# Side-chain changes in a minibinder for a primosomal protein N domain

The target was a primosomal protein N C-terminal domain-containing protein from Bacillaceae.

Target sequence: MTLITVAHQEAPAAAKTAEKIAAYMRKQLSNEAVVLGPVASPIARLHDRYRYQCMIKYKREPNVTAALKAVIDRYQADAAHGGAAITVDTNPYMMM

Starting minibinder: MRRRDLFSEEEMREFREMRRRHLRFLERLERGEASPEEEAEFFAEAGAAYAEFLARVRRRWEEE

Co-folded model of the target and the binder:
């Protein structure tokens, strides 16, 4: 199970970025994977930022790591220039 | 593989409702039709509902 959290100062901007990421992941993964969301994260506001989250469940998806890397690479520079910040959690032990 | 193995029908129904409520609220927010108080209440309630859903899904996954 993988969680993707998208944070931005403005809720619509976080939501739009999260929608784009969810759509991308649905296209990259097989129809045996399920992409849920985005919805407000469990901690929906933190340090004046709104947080949205997508959940991806799968048993066997060889493409998941490459797809996640592409998402991180695509948005990493945007965060430095006022864009949304992206966090990926592939370990269910980690906090939401 | 079937989606039932990843999420139960009840889990999917529950999530679709959370998703629908979220989209409706976002439309109101973009139209300027939500007060700051309504916004704070929505995100607090939505976050709590999703946190409980996520905890149940994580527990079920770990038992498999």

All structures and binding effects described here were predicted by computation, and none was measured.

## The central surface and the binder's N-terminal loop

The first round made three swaps in the binder: histidine 22 to asparagine, tyrosine 50 to asparagine and phenylalanine 53 to tryptophan. His22, in the first helix, had rested on target Tyr52. In the second helix, Tyr50 had covered target Val39, Ser41, Pro42 and Met55 and hydrogen-bonded to Gln53, while Phe53 lay against target Leu36 and Met55.

Computed binding went up, and this design became the running best. Both asparagines hydrogen-bonded to the backbone of target Ala40, Asn50 retained the bond to target Gln53, and Trp53 kept its predecessor's partners. Short amides may suit that exposed backbone, and a broader ring the hydrophobic patch, but their contributions were not separated.

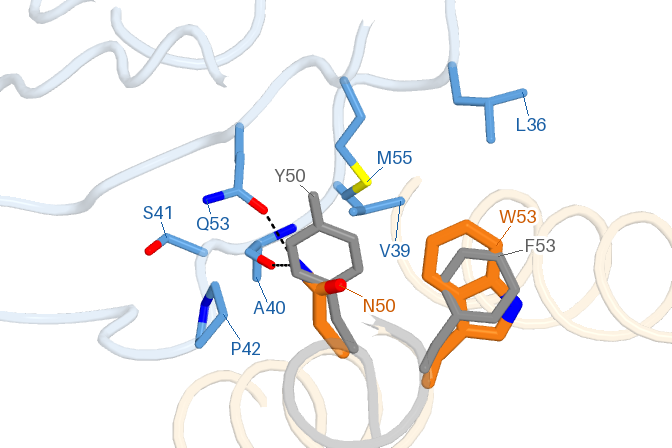
Tyrosine 50 to asparagine and phenylalanine 53 to tryptophan near target Leu36, Ala40, Gln53 and Met55, with old side chains gray, new ones orange and target residues blue. Each close-up shows one of several predicted models, with close polar atoms joined by dashes; the discussion ignores those that don't recur across predictions.

Round two changed leucine 6 to tyrosine in the binder's loop, where the leucine had touched target Ala33, Val34, Lys57 and Tyr58 and made a backbone hydrogen bond to Lys57. The result was a predicted gain, and the swap was kept. Tyr6 lay against target Val34, Lys57 and Tyr58 and hydrogen-bonded to the backbone of Lys59. A ring with a polar tip plausibly suited this mixture of nonpolar surface and accessible backbone.

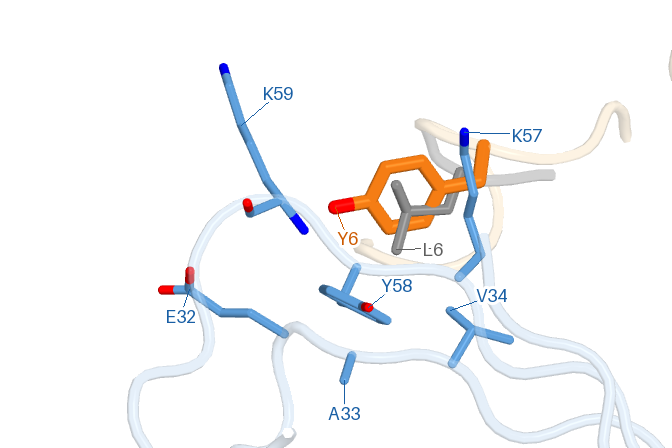
Leucine 6 to tyrosine beside target Val34, Lys57, Tyr58 and Lys59.

Round three combined tyrosine 6 to glutamate, glutamate 39 to tryptophan and tryptophan 61 to glutamate. Binder Tyr6 had held the contacts just described, Glu39 had hydrogen-bonded to target Tyr50, and Trp61 had leaned on target Met1 and Lys57. Computed binding fell, and the set was discarded. Glu6 made only a backbone hydrogen bond to target Lys57, and Trp39 touched target Tyr50 without bonding to it. These losses apparently outweighed the salt bridge from Glu61 to target Lys57 and its hydrogen bond to target Tyr93.

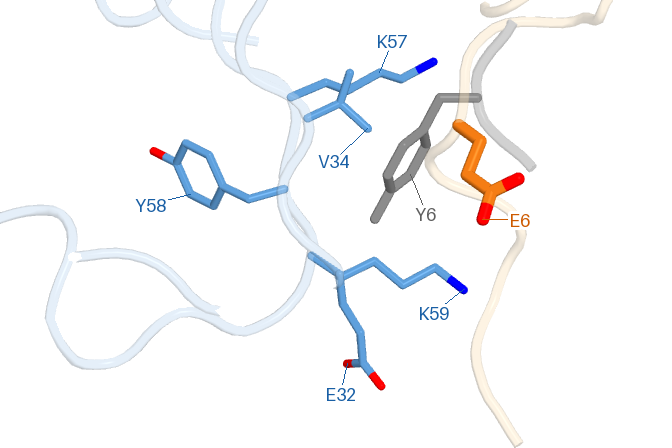
Tyrosine 6 to glutamate near target Glu32, Val34 and Lys57.

In round four, the swap was leucine 54 to isoleucine, at a second-helix position touching target Pro42 and Met55. Predicted binding was essentially unchanged, so the leucine stayed. Isoleucine reached the same partners, suggesting that the branching of this side chain mattered little.

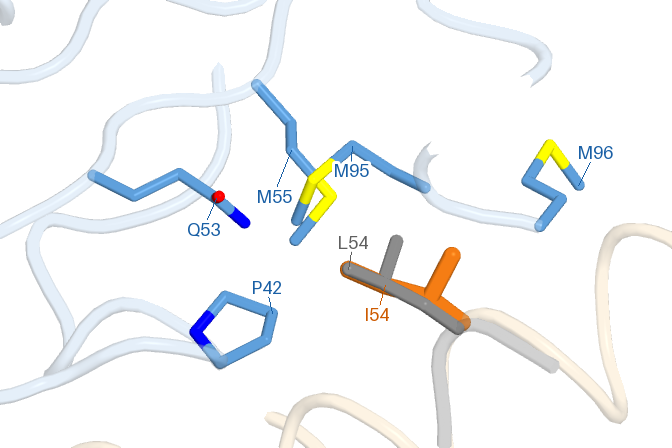
Leucine 54 to isoleucine beside target Pro42 and Met55.

Round five changed glutamate 30 to arginine in the first helix. The glutamate had contacted target Pro12 and formed a salt bridge with target Lys16. Computed binding held about level, and the swap was not adopted. Arg30 only grazed target Pro12, and the tolerance of a charge reversal implied that the salt bridge contributed little.

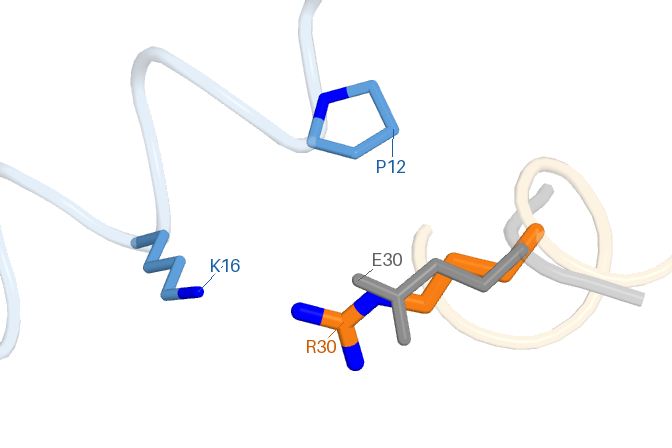
Glutamate 30 to arginine near target Pro12 and Lys16.

Round six made the swap of tyrosine 6 to glutamate alone, replacing the ring that lay on target Val34, Lys57 and Tyr58. A predicted loss followed, and the tyrosine was retained. Glu6 scarcely reached target Lys57, while the links from binder Glu30 to target Lys16 and from binder Asn50 to target Gln53 disappeared. Despite the nearby lysines, this site seemed to reward surface coverage over negative charge.

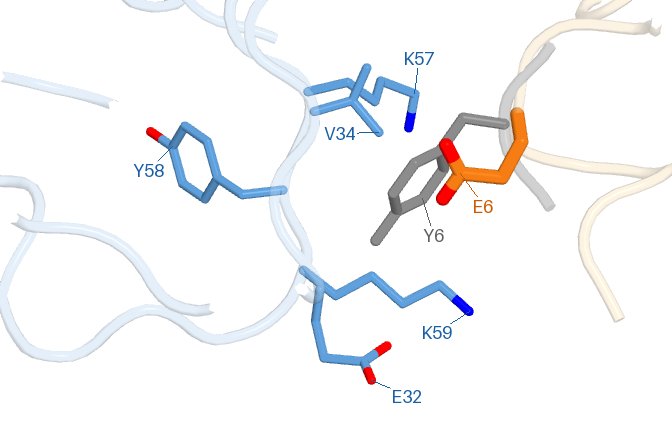
Tyrosine 6 to glutamate with target Val34, Lys57, Tyr58 and Lys59.

## Along the target segment from Leu36 to Ala44

Round seven changed glycine 47 to phenylalanine, where the second helix had lightly brushed target Ala40, Ser41, Pro42 and Ala44. Computed binding dropped sharply, and the glycine remained. The ring did contact target Pro42, but binder Asn50 lost its hold on target Ala40 and Pro42, and binder Phe43 left target Ala44. Glycine probably allowed a close approach to the target loop that a bulky side chain obstructed.

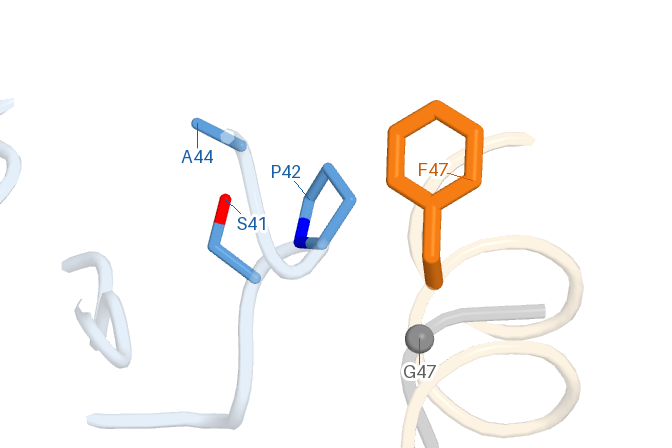
Glycine 47 to phenylalanine beside target Ser41, Pro42 and Ala44.

The eighth round took phenylalanine 15 to alanine. This first-helix ring had spanned target Leu36, Gly37 and Val39. The swap brought a predicted loss and was dropped. Ala15 hardly met the target, and binder Arg19 lost its contacts with target Pro38 and Val39, including a backbone hydrogen bond. The ring may therefore have both covered nonpolar surface and helped position the arginine one helical turn away.

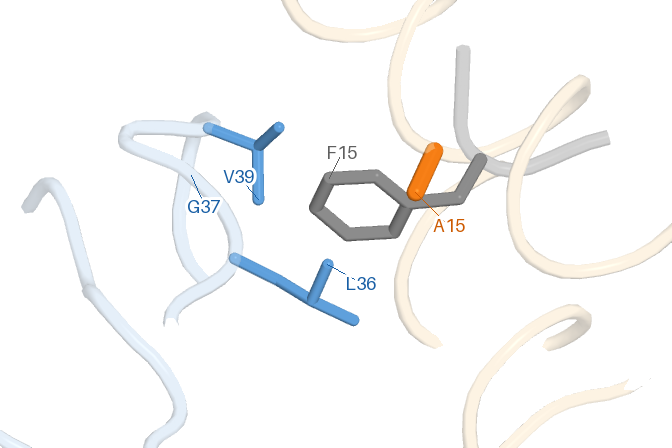
Phenylalanine 15 to alanine over target Leu36, Gly37 and Val39.

Round nine brought together asparagine 22 to tyrosine, leucine 26 to phenylalanine and glutamate 39 to valine. Asn22 had touched target Val39 and bonded to the Ala40 backbone, Leu26 had met target Pro12 and Ala15, and Glu39 had hydrogen-bonded to target Tyr50. Computed binding went down, leaving the running best in place.

Tyr22 reached target Ala15, Pro38 and Tyr52 and hydrogen-bonded to target Glu19. Phe26 kept the leucine's partners, and Val39 retained only nonpolar contact with target Tyr50. The new contacts perhaps failed to repay the lost hydrogen bonds, although no single swap could be blamed.

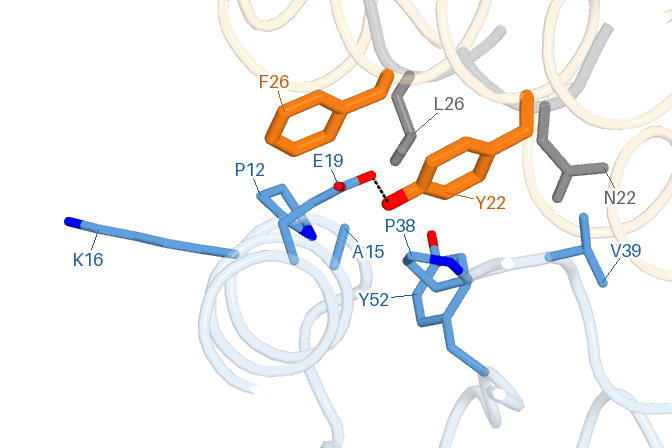
Asparagine 22 to tyrosine and leucine 26 to phenylalanine near target Pro12, Ala15, Glu19 and Tyr52.

Round ten changed tryptophan 53 to valine, where the indole ring had rested on target Leu36 and Met55. The predicted loss was large, and the tryptophan stayed. Val53 made no lasting contact with the target, and binder Tyr6 lost its interactions with target Val34, Tyr58 and Lys59. Valine was probably too short to reach the patch, and the resulting gap may have altered how the binder's loop sat.

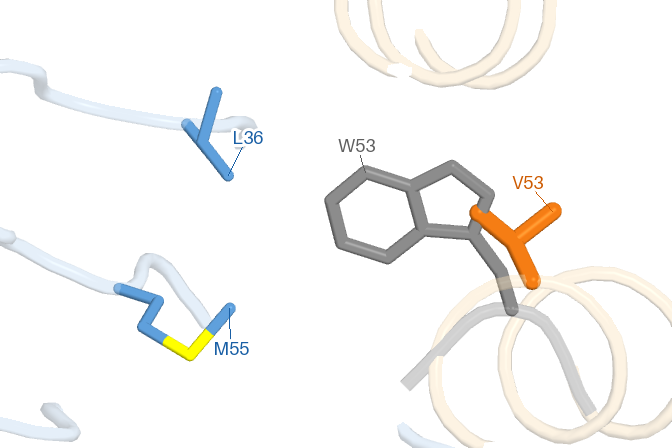
Tryptophan 53 to valine beside target Leu36 and Met55.

Round eleven paired phenylalanine 15 to tyrosine with tryptophan 61 to glutamate. Phe15 had covered target Leu36, Gly37 and Val39, and Trp61 had touched target Met1 and Lys57. Computed binding rose, and both swaps entered the running best. Tyr15 preserved the ring contacts and added a hydrogen bond to the backbone of target Gly37, while Glu61 formed a salt bridge with target Lys57. Either interaction could have helped, since neither swap was made alone.

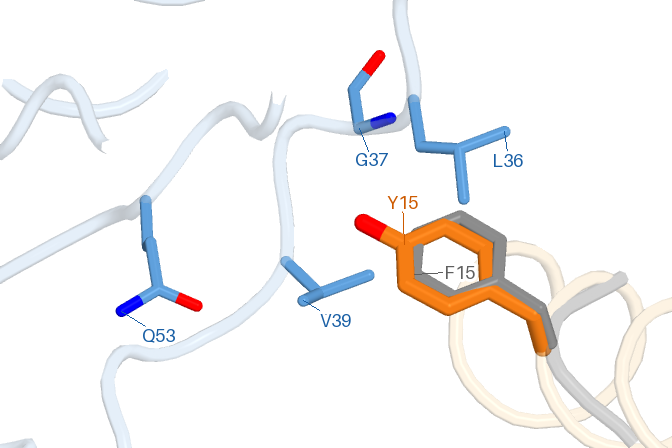
Phenylalanine 15 to tyrosine over target Leu36, Gly37 and Val39.

In round twelve, leucine 23 to methionine accompanied alanine 51 to aspartate. Leu23 had only skimmed target Glu19, whereas Ala51 sat against target Pro42. The prediction hardly moved, and neither swap was kept. Met23 found no consistent partner and Asp51 still met the proline, as might be expected of positions at the rim of the interface, where a charge can remain in water.

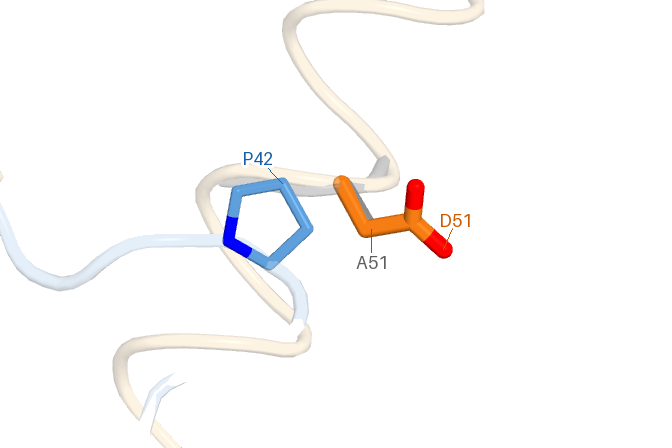
Alanine 51 to aspartate beside target Pro42.

## The aromatic contacts near target Gly37 and Tyr52

Round thirteen comprised tyrosine 15 to serine, glutamate 30 to serine and phenylalanine 43 to tyrosine. Tyr15 had occupied the site around target Gly37, Glu30 had touched target Pro12, and Phe43, in the second helix, had nestled among target Ala11, Ala40, Ala44, Tyr50 and Tyr52. Computed binding fell steeply, and all three were set aside.

Ser15 reached only target Leu36, Ser30 lost regular contact, and binder Arg19 again gave up its bond to target Pro38. Tyr43 hydrogen-bonded to the backbone of target Arg51 but left target Ala11. The resemblance to round eight suggested that losing the ring at position 15 explained part of the decline.

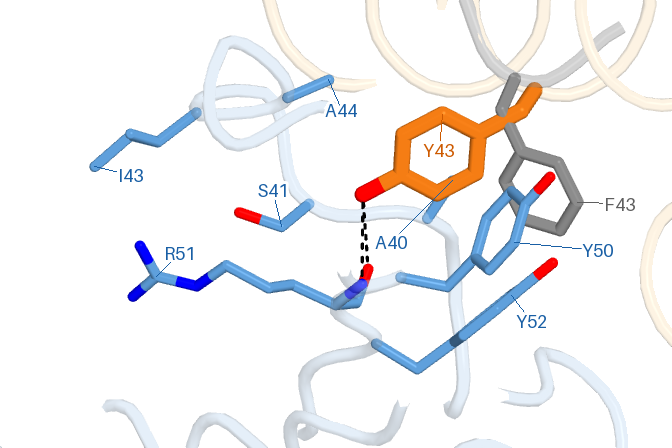
Phenylalanine 43 to tyrosine among target Ala40, Ala44, Tyr50, Arg51 and Tyr52.

Round fourteen changed tyrosine 15 to tryptophan and phenylalanine 43 to valine, replacing the ring bonded to target Gly37 and the ring seated among the target's alanines and tyrosines. The pair gave a predicted loss and was not carried forward. Trp15 covered the same residues without the hydrogen bond, and Val43 touched only target Ala44 and Tyr50. An underfilled pocket, the missing bond or both could have been responsible.

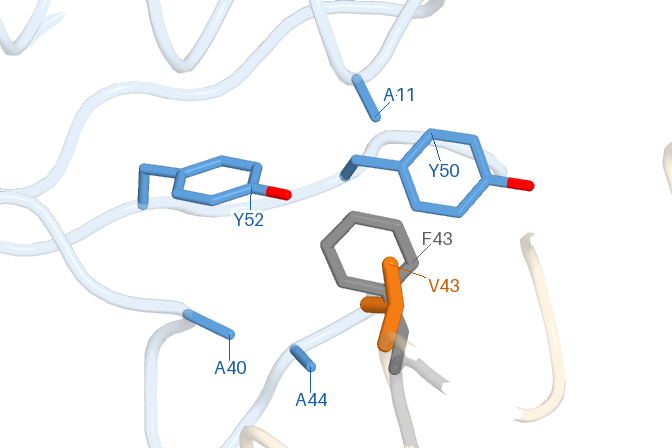
Phenylalanine 43 to valine among target Ala11, Ala40, Ala44, Tyr50 and Tyr52.

## Around target Glu19, Pro38 and Ala40

Round fifteen joined arginine 4 to tyrosine, tyrosine 15 to phenylalanine and arginine 19 to lysine. Arg4, in the binder's loop, had lacked a stable partner, and Tyr15 had bonded to target Gly37. Arg19 had formed a salt bridge with target Glu19 and lain along target Gly37 to Val39, hydrogen-bonding to the Pro38 backbone. Computed binding declined, and the running best stood.

Tyr4 gained contacts with target Glu32 and Lys59, but Phe15 lacked the bonding hydroxyl. Lys19 kept the salt bridge and bonded to the backbone of target Gly37, yet left target Pro38 and Val39 and sat near the positive charge of target Arg26. Reduced coverage, repulsion and the absent hydroxyl may each have contributed.

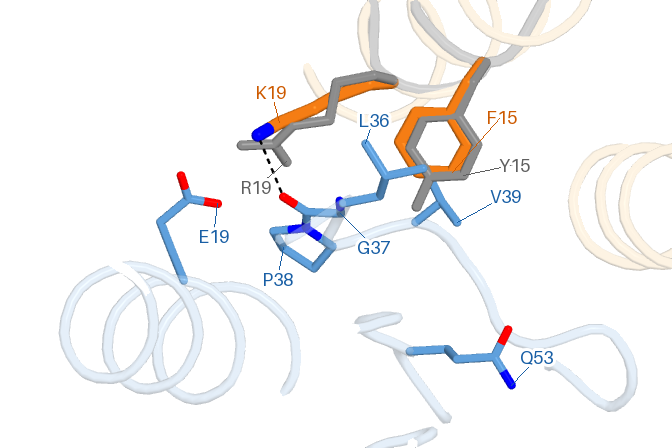
Arginine 19 to lysine and tyrosine 15 to phenylalanine near target Glu19, Gly37, Pro38 and Val39.

Round sixteen changed alanine 46 to valine and glutamate 62 to glutamine in the second helix. Ala46 had made glancing contact with target Ala40, and Glu62 had no persistent target partner. The outcome was a predicted loss, so neither was retained. Val46 pressed against target Ala40, Gln62 remained free, and binder Glu39 hydrogen-bonded to target Tyr50. These contacts did not explain the loss.

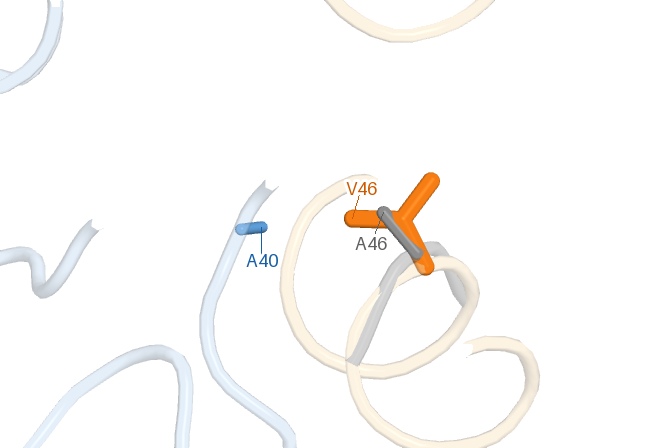
Alanine 46 to valine beside target Ala40.

## The interface as a whole

The overall best design came from round eleven, with computed binding far above that of the start and a confidently predicted interface. It carried Tyr6, Tyr15, Asn22, Asn50, Trp53 and Glu61 in place of the original residues.

Final sequence: MRRRDYFSEEEMREYREMRRRNLRFLERLERGEASPEEEAEFFAEAGAANAEWLARVRRREEEE

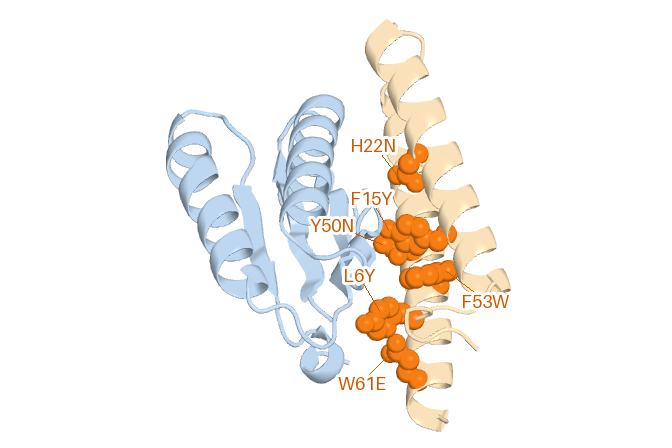
The whole final complex, with the target pale blue, the binder pale orange and side chains that differ from the start as orange spheres.

The predictions favored aromatic side chains at separate sites along the binder: Tyr6 against target Val34 and Lys57 to Lys59, Tyr15 over target Leu36, Gly37 and Val39, and Trp53 on target Met55. Single swaps supported the value of a ring at each. Phe43, among the target's alanines and tyrosines, appeared to play a similar part, although it was changed only in combination.

Polar groups were favored where they could reach the target's backbone, as with the Tyr15 hydroxyl, Arg19, Asn22 and Asn50 of the binder, or pair with a charge, as Arg19 did with target Glu19 and Glu61 with target Lys57. That evidence also came from grouped swaps. Binder positions 23, 30, 51 and 54 tolerated the replacements tried. The predictions argued against shrinking the aromatic anchors, placing glutamate at position 6, or putting a bulky side chain at position 47, where glycine seemed to leave room for the target loop.